Q: How does a nanobody cover a patch of β-strand rich in valine and tyrosine when the neighbouring loops carry both positive and negative charge? That is the problem posed by this site on a type II toxin-antitoxin system HicB family antitoxin from a Chloroflexota bacterium.

The target is: MKLEEYLAIPYRLVAYSAEAADGTWRRYAAYPEIGCVSEADTPWEAQEQLEEQRVRYIIDHVQRGEPIPVPRPPLKSLTTVLDVERLGFARWLVETEQLNEGE

The starting nanobody is: QVQLQESGGGLVMTGGSLRLSCAVSGRTLDIKTMAWFRQAPGKEREFVSGMKLSDGKTYSADSVKDRFTISRDKTKNTVYLQMNSLKPEDTAVYYCAASNIDVEPFIPREEFYAYWGQGTQVTVSS

Structure prediction before any mutation:
Amino acid sequence: MKLEEYLAIPYRLVAYSAEAADGTWRRYAAYPEIGCVSEADTPWEAQEQLEEQRVRYIIDHVQRGEPIPVPRPPLKSLTTVLDVERLGFARWLVETEQLNEGE
Amino acid sequence: QVQLQESGGGLVMTGGSLRLSCAVSGRTLDIKTMAWFRQAPGKEREFVSGMKLSDGKTYSADSVKDRFTISRDKTKNTVYLQMNSLKPEDTAVYYCAASNIDVEPFIPREEFYAYWGQGTQVTVSS
């Protein structure tokens, strides 16, 4: 499976909001199937942080040759699902680090 | 790579007590939160009690907070649920769960837990 295909796996998204003791609202986003979670002041920020964690998780596991959970097949249309900027970042890492782009 | 194994379930009379145990093994370094959930027949799985491992602070569902106590033995990598004053409505399969997530405030939702035991049956008879 190529890096682009791993990045297109639709993991189960959890989003949750809770009121902290000081009266502020905290926003959480998670991919439990890969153990990623984010916390931020807004849902958008939590989602952005979560996507960054997902990409790093996948790149780290590919680099180490460790298994990546595939609970559902990768989506076929990357442009409708993935953050194009984050996909470009992952490709840049492959080109400048030790991962080969054309996998 | 984290494995959870519950034990201590069984049949008990109303008003009785049980202590459930959850042995934790494998790659435990990243575990930050432990919790107990339960599922009664025909119902959704619900939060019972949880603990943040960093400071030992505990949280319990209102329906059990005066009767159930979560605790931990660091030396044995074991988490316990002491259940007192048991009622027939406590009859359920009890699950131990673990999470790499430690957020404030504590989130009592099963969706945030990545590791689960197989469950142990607790039956409270009249």

A: It must shield greasy side chains from water without stranding charges. Every structure and binding change here is a computational prediction, not an observation. Numbering runs sequentially along each chain rather than by an antibody scheme. Residues named from 100 upward lie in the binder's CDR3 loop, and lower numbers belong to the target.

Q: The starting design has no reliable pose, so its contacts are unknown. I'm tempted to drop E111D+F112Q from the panel. Would that mean missing a better binder?

A: No, drop it; predicted binding declines, and the pose stays uncertain. The mutant shortens an acid and trades an aromatic ring for an amide, and either could be responsible.

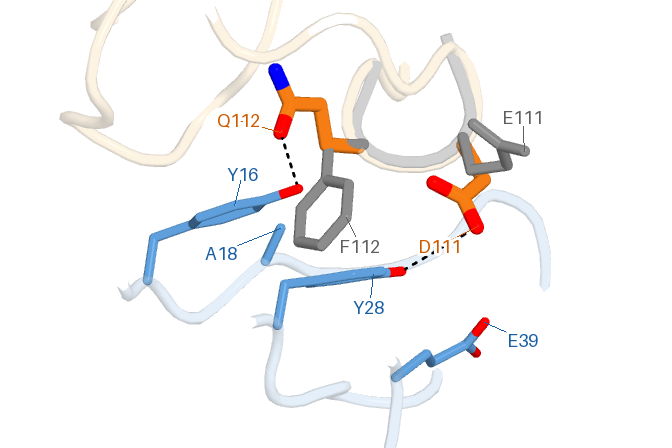
E111D+F112Q near target Tyr16 and Tyr28, with the old binder laid onto the new pose, old side chains in gray, new ones in orange and target residues in blue. Dashes in these pictures mark polar contacts in a single prediction; the description keeps to bonds found in a majority of the models.

Q: Can I order R109K without worrying about losing binding?

A: Yes, predicted binding holds steady. Lysine keeps the positive charge, but neither version docks convincingly, so the starting design stays.

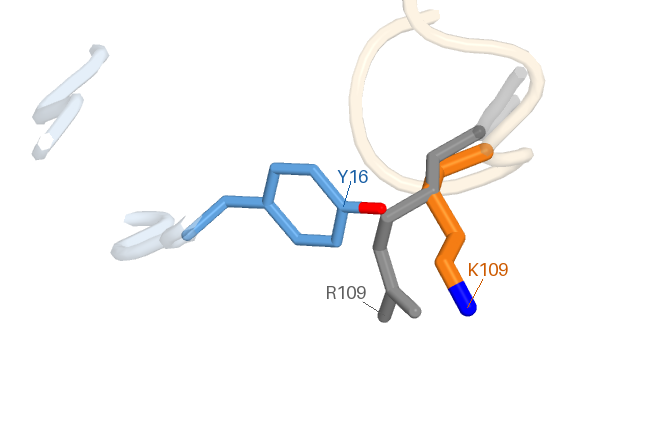
R109K with target Tyr16.

Q: Pro105 has no established partner. I was wondering whether P105Y makes this a weaker binder.

A: Yes, weaker in the prediction, with no trustworthy pose. Tyrosine adds bulk and frees a backbone that proline constrains, but no contacts show whether either matters.

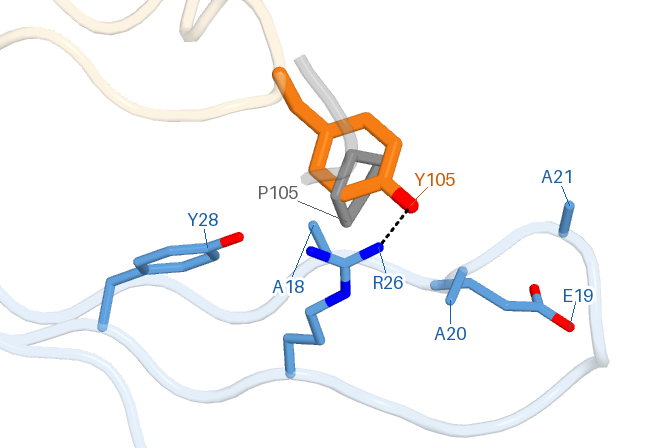
P105Y near target Glu19, Arg26 and Tyr28.

Q: Consider E104W+F112L. Does it raise, lower or preserve binding?

A: It lowers predicted binding. One position gains a large ring and the other loses one, and with the placement still unresolved, neither can be singled out.

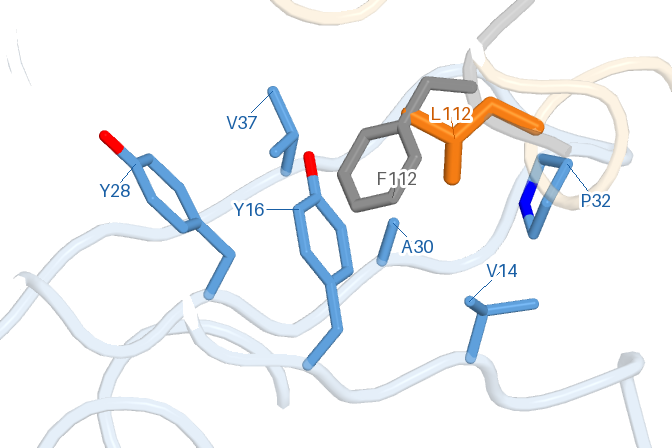
F112L, from E104W+F112L, near target Val14, Tyr16 and Ala30.

Q: Would you expect E104D+E111K, which changes two glutamates, to loosen the binder's hold?

A: Yes, the modelled hold loosens. Shortening one acid and reversing the other's charge yields no dependable pose, leaving the cause open.

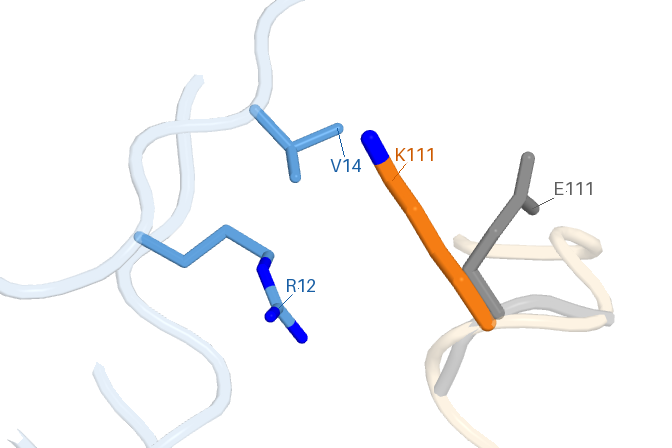
E111K, from E104D+E111K, near target Arg12 and Val14, with the old binder laid onto the new pose.

Q: Is it true, as my colleague thinks, that F112I binds more poorly than the best design so far?

A: Your colleague agrees with the prediction. There is no firm pose, but this mutation stands alone and keeps the position hydrophobic, which suggests that phenylalanine's size or flat shape matters.

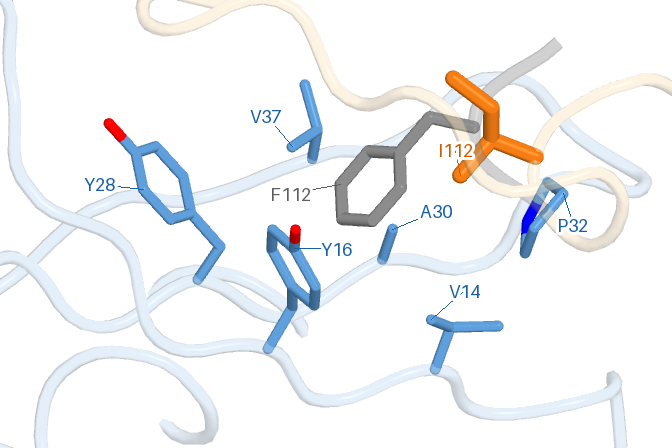
F112I near target Val14, Tyr16 and Ala30.

Q: If I drop E111W, would I miss a better binder?

A: No, computed binding falls. The large indole may be awkward to accommodate, though there are no credible contacts to confirm that.

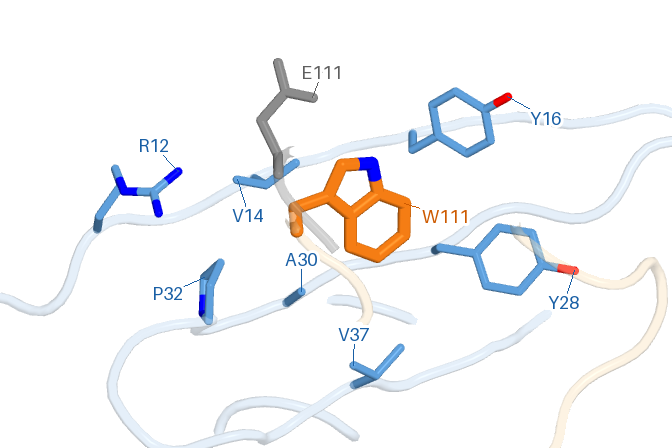
E111W near target Arg12, Val14 and Tyr16.

Q: Can I order P105F without risking binding?

A: No, binding is predicted to drop, again without a settled pose. Both phenylalanine and tyrosine fare poorly here, so the ring seems a likelier problem than tyrosine's hydroxyl.

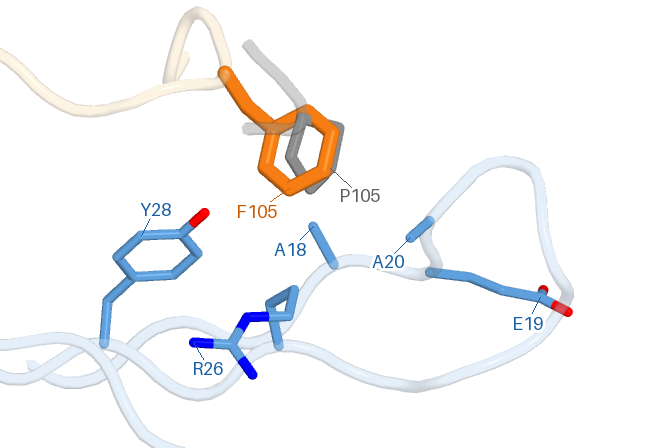
P105F near target Glu19, Arg26 and Tyr28.

Q: Might you tell me whether R109A weakens the binder?

A: Not weaker, just about equivalent in the model. Losing the charge and most of the side chain costs little in this poorly placed design, which remains the best so far.

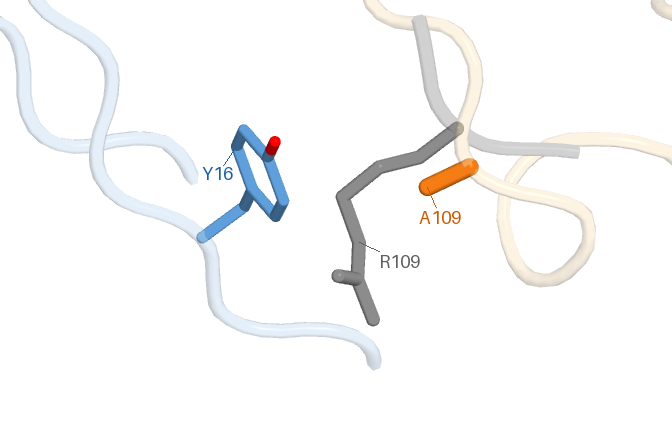
R109A with target Tyr16.

Q: Consider I101F+E104R. Does binding rise, fall or stay put?

A: It is computed to fall. Added bulk and a charge reversal arrive together, and no reliable structure separates their effects.

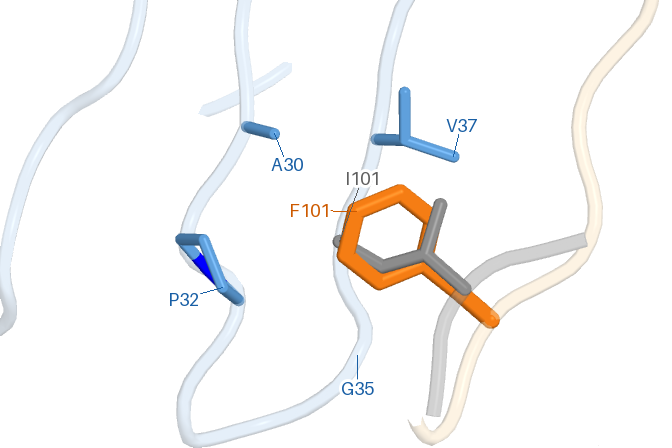
I101F, from I101F+E104R, near target Pro32, Gly35 and Val37, with the old binder laid onto the new pose.

Q: Glu111 still has no defined contacts. Would you expect E111V to loosen the hold?

A: No, the predicted hold is about unchanged, although a pose does emerge. Val111 rests against target Val14 and makes a backbone hydrogen bond to Arg12. A compact side chain may fit where tryptophan does not, but this mutation is not carried forward.

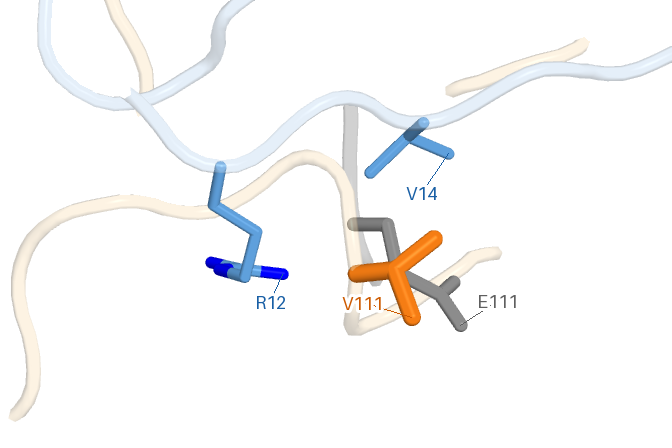
E111V with target Arg12 and Val14.

Q: My colleague thinks P105E binds more poorly than the starting design, where the proline has no known partner. Is that true?

A: No, it is predicted to bind more strongly. Glu105 lies against target Arg26 and forms a salt bridge with it. That charge pairing, which neither aromatic replacement could offer, plausibly helps position the loop. P105E becomes the best design so far.

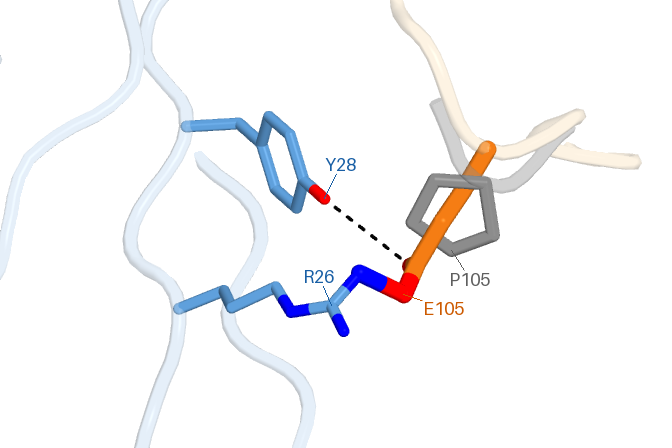
P105E with target Arg26 and Tyr28, with the old binder laid onto the new pose.

Q: In that design, Val103 touches target Tyr28 and Val37, and Arg109 leans on Tyr16. Would dropping V103I+R109I mean missing a better binder?

A: No, drop it; predicted binding declines and the pose becomes uncertain. An extra carbon might crowd position 103, or isoleucine might suit Tyr16 poorly, but the pair cannot be disentangled.

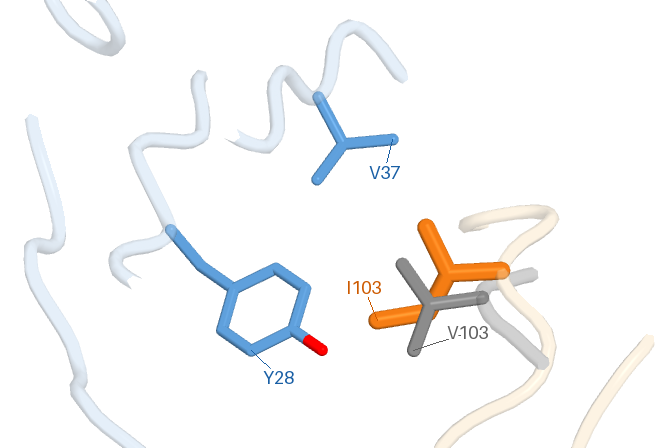
V103I, from V103I+R109I, with target Tyr28 and Val37.

Q: Can I safely order R109H, changing only that partner of Tyr16?

A: No, expect binding to drop, along with confidence in the pose. A short, mostly neutral ring may not lie against tyrosine as arginine does. Lysine and alanine are tolerated in the starting design, so any preference for arginine may apply only once the loop is seated.

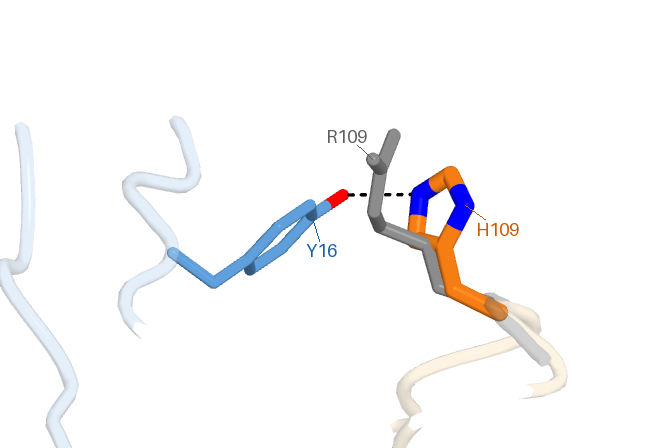
R109H with target Tyr16.

Q: Tyr115 makes no lasting contact with the target. I was wondering whether Y115R weakens binding.

A: Not weaker; stronger, in fact, by prediction. Arg115 only grazes target Glu33. Attraction between opposite charges may help, though so light a contact does not fully explain the gain. The best design so far now carries P105E+Y115R.

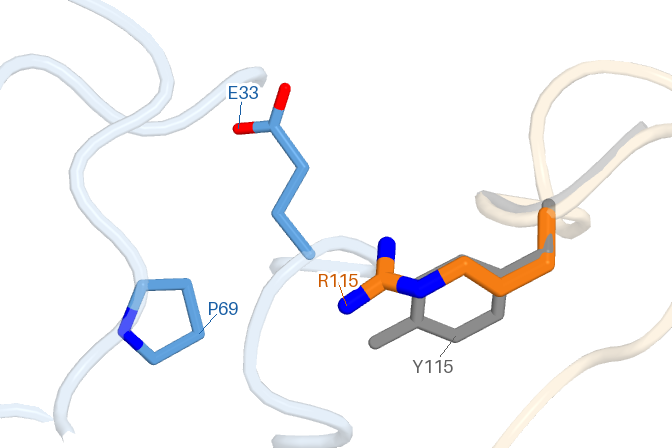
Y115R with target Glu33 and Pro69.

Q: Ile107 sits against target Tyr16 and Tyr28. Does I107F raise, lower or preserve binding?

A: It lowers predicted binding, and the binder no longer docks reliably. An aromatic ring can pair well with tyrosines, but this one may be too large for the available space.

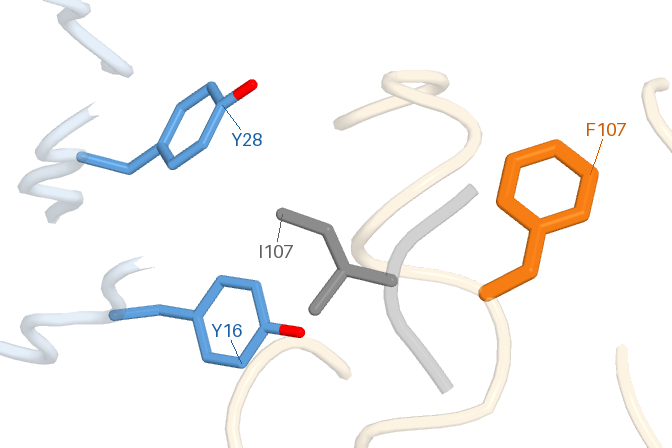
I107F with target Tyr16 and Tyr28.

Q: Ile101 covers target Pro32, Gly35 and Val37. Would you expect I101V to loosen the hold?

A: Yes, it loosens in the model. Val101 still reaches Pro32 and Val37 but loses Gly35. Glycine has no side chain, so isoleucine's extra carbon probably fills space that valine leaves empty.

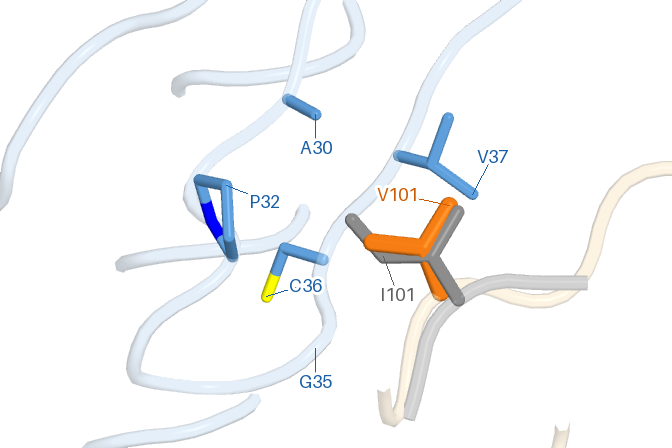
I101V with target Pro32, Gly35 and Val37.

Q: Phe112 nestles among target Val14, Tyr16 and Ala30. Is my colleague correct that F112L binds more poorly than the best design so far?

A: Yes, far more poorly according to the prediction, and no dependable pose survives. Every mutant replacing this phenylalanine fares worse. Its broad ring probably spans those three residues in a way that branched side chains cannot.

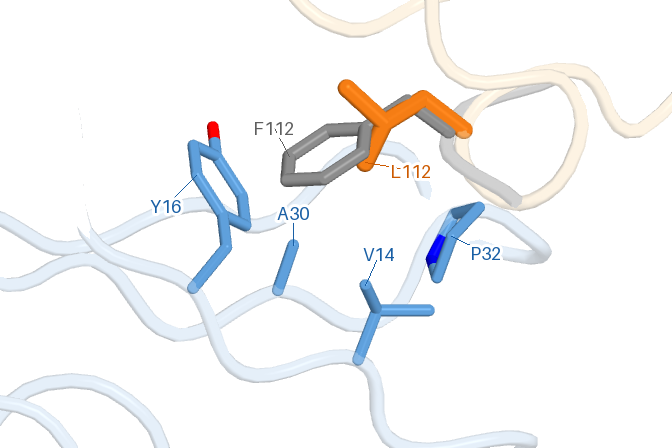
F112L with target Val14, Tyr16 and Ala30.

Q: Asn100 just brushes target Gly35, and Phe106 has no persistent partner. I'm tempted to drop N100L+F106L. Would I miss a better binder?

A: Yes, keep it; predicted binding improves greatly. Leu100 packs against Ile34 and Gly35, while Leu106 settles on Tyr16 and Tyr28. Ile107 gives up those same tyrosines and Ala114 leaves Pro32, suggesting that the loop rearranges. Better burial of hydrophobic surface is a likely reason, but neither mutation can take the credit alone. Both are carried forward.

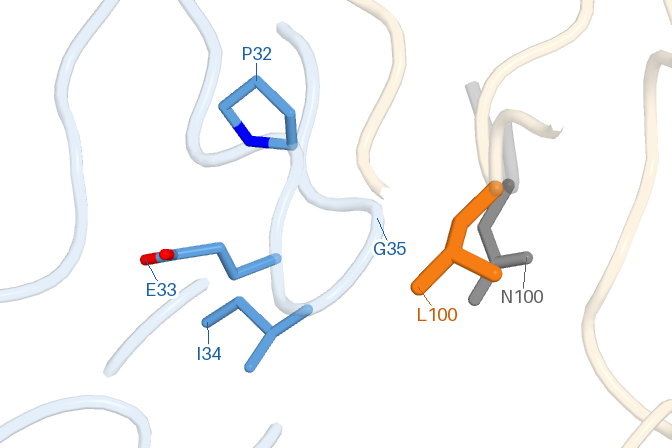
N100L, from N100L+F106L, with target Pro32, Glu33, Ile34 and Gly35.

Q: Which design comes out best overall?

A: The one carrying N100L+P105E+F106L+Y115R. It has a confidently modelled interface and is predicted to bind far better than the start.

Its sequence is: QVQLQESGGGLVMTGGSLRLSCAVSGRTLDIKTMAWFRQAPGKEREFVSGMKLSDGKTYSADSVKDRFTISRDKTKNTVYLQMNSLKPEDTAVYYCAASLIDVEELIPREEFYARWGQGTQVTVSS

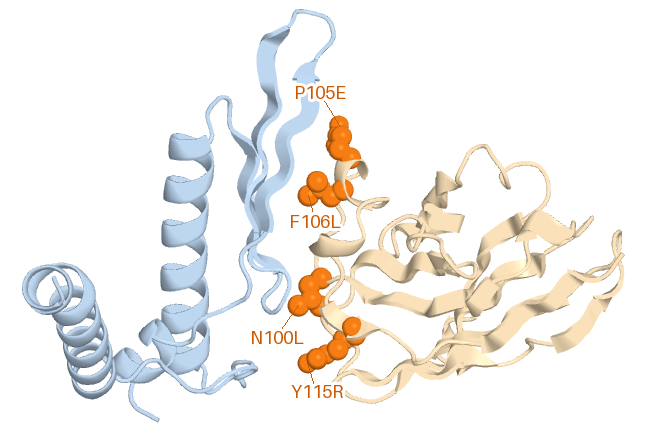
The whole final complex, with the target in pale blue, the binder in pale orange and side chains that differ from the start as orange spheres.

Q: So what does this target want from a binder?

A: The predictions favor a CDR3 that lays well-fitted hydrophobic side chains across the strands and the adjoining loop. Phenylalanine at 112, over target Val14, Tyr16 and Ala30, is the clearest preference. Isoleucine at 101 covers Gly35 and Val37, and valine at 103 meets Tyr28 and Val37. The leucines are favored as a pair, 100 on Ile34 and Gly35 and 106 on Tyr16 and Tyr28.

Around that core, Arg109 rests on Tyr16, Glu111 touches Val14, and both Glu111 and Tyr113 make backbone hydrogen bonds to Arg12. Glutamate at 105 and arginine at 115 each improve predicted binding, though their charge pairings are uncertain: in the final model Glu105 lies on Tyr28 without its bridge to Arg26, and Arg115 has no steady contact.

The predictions argue against aromatic rings at 105 or 107, tryptophan at 111, histidine at 109, shortening Ile101 and, above all, replacing Phe112. On this surface, shape appears to matter as much as greasiness.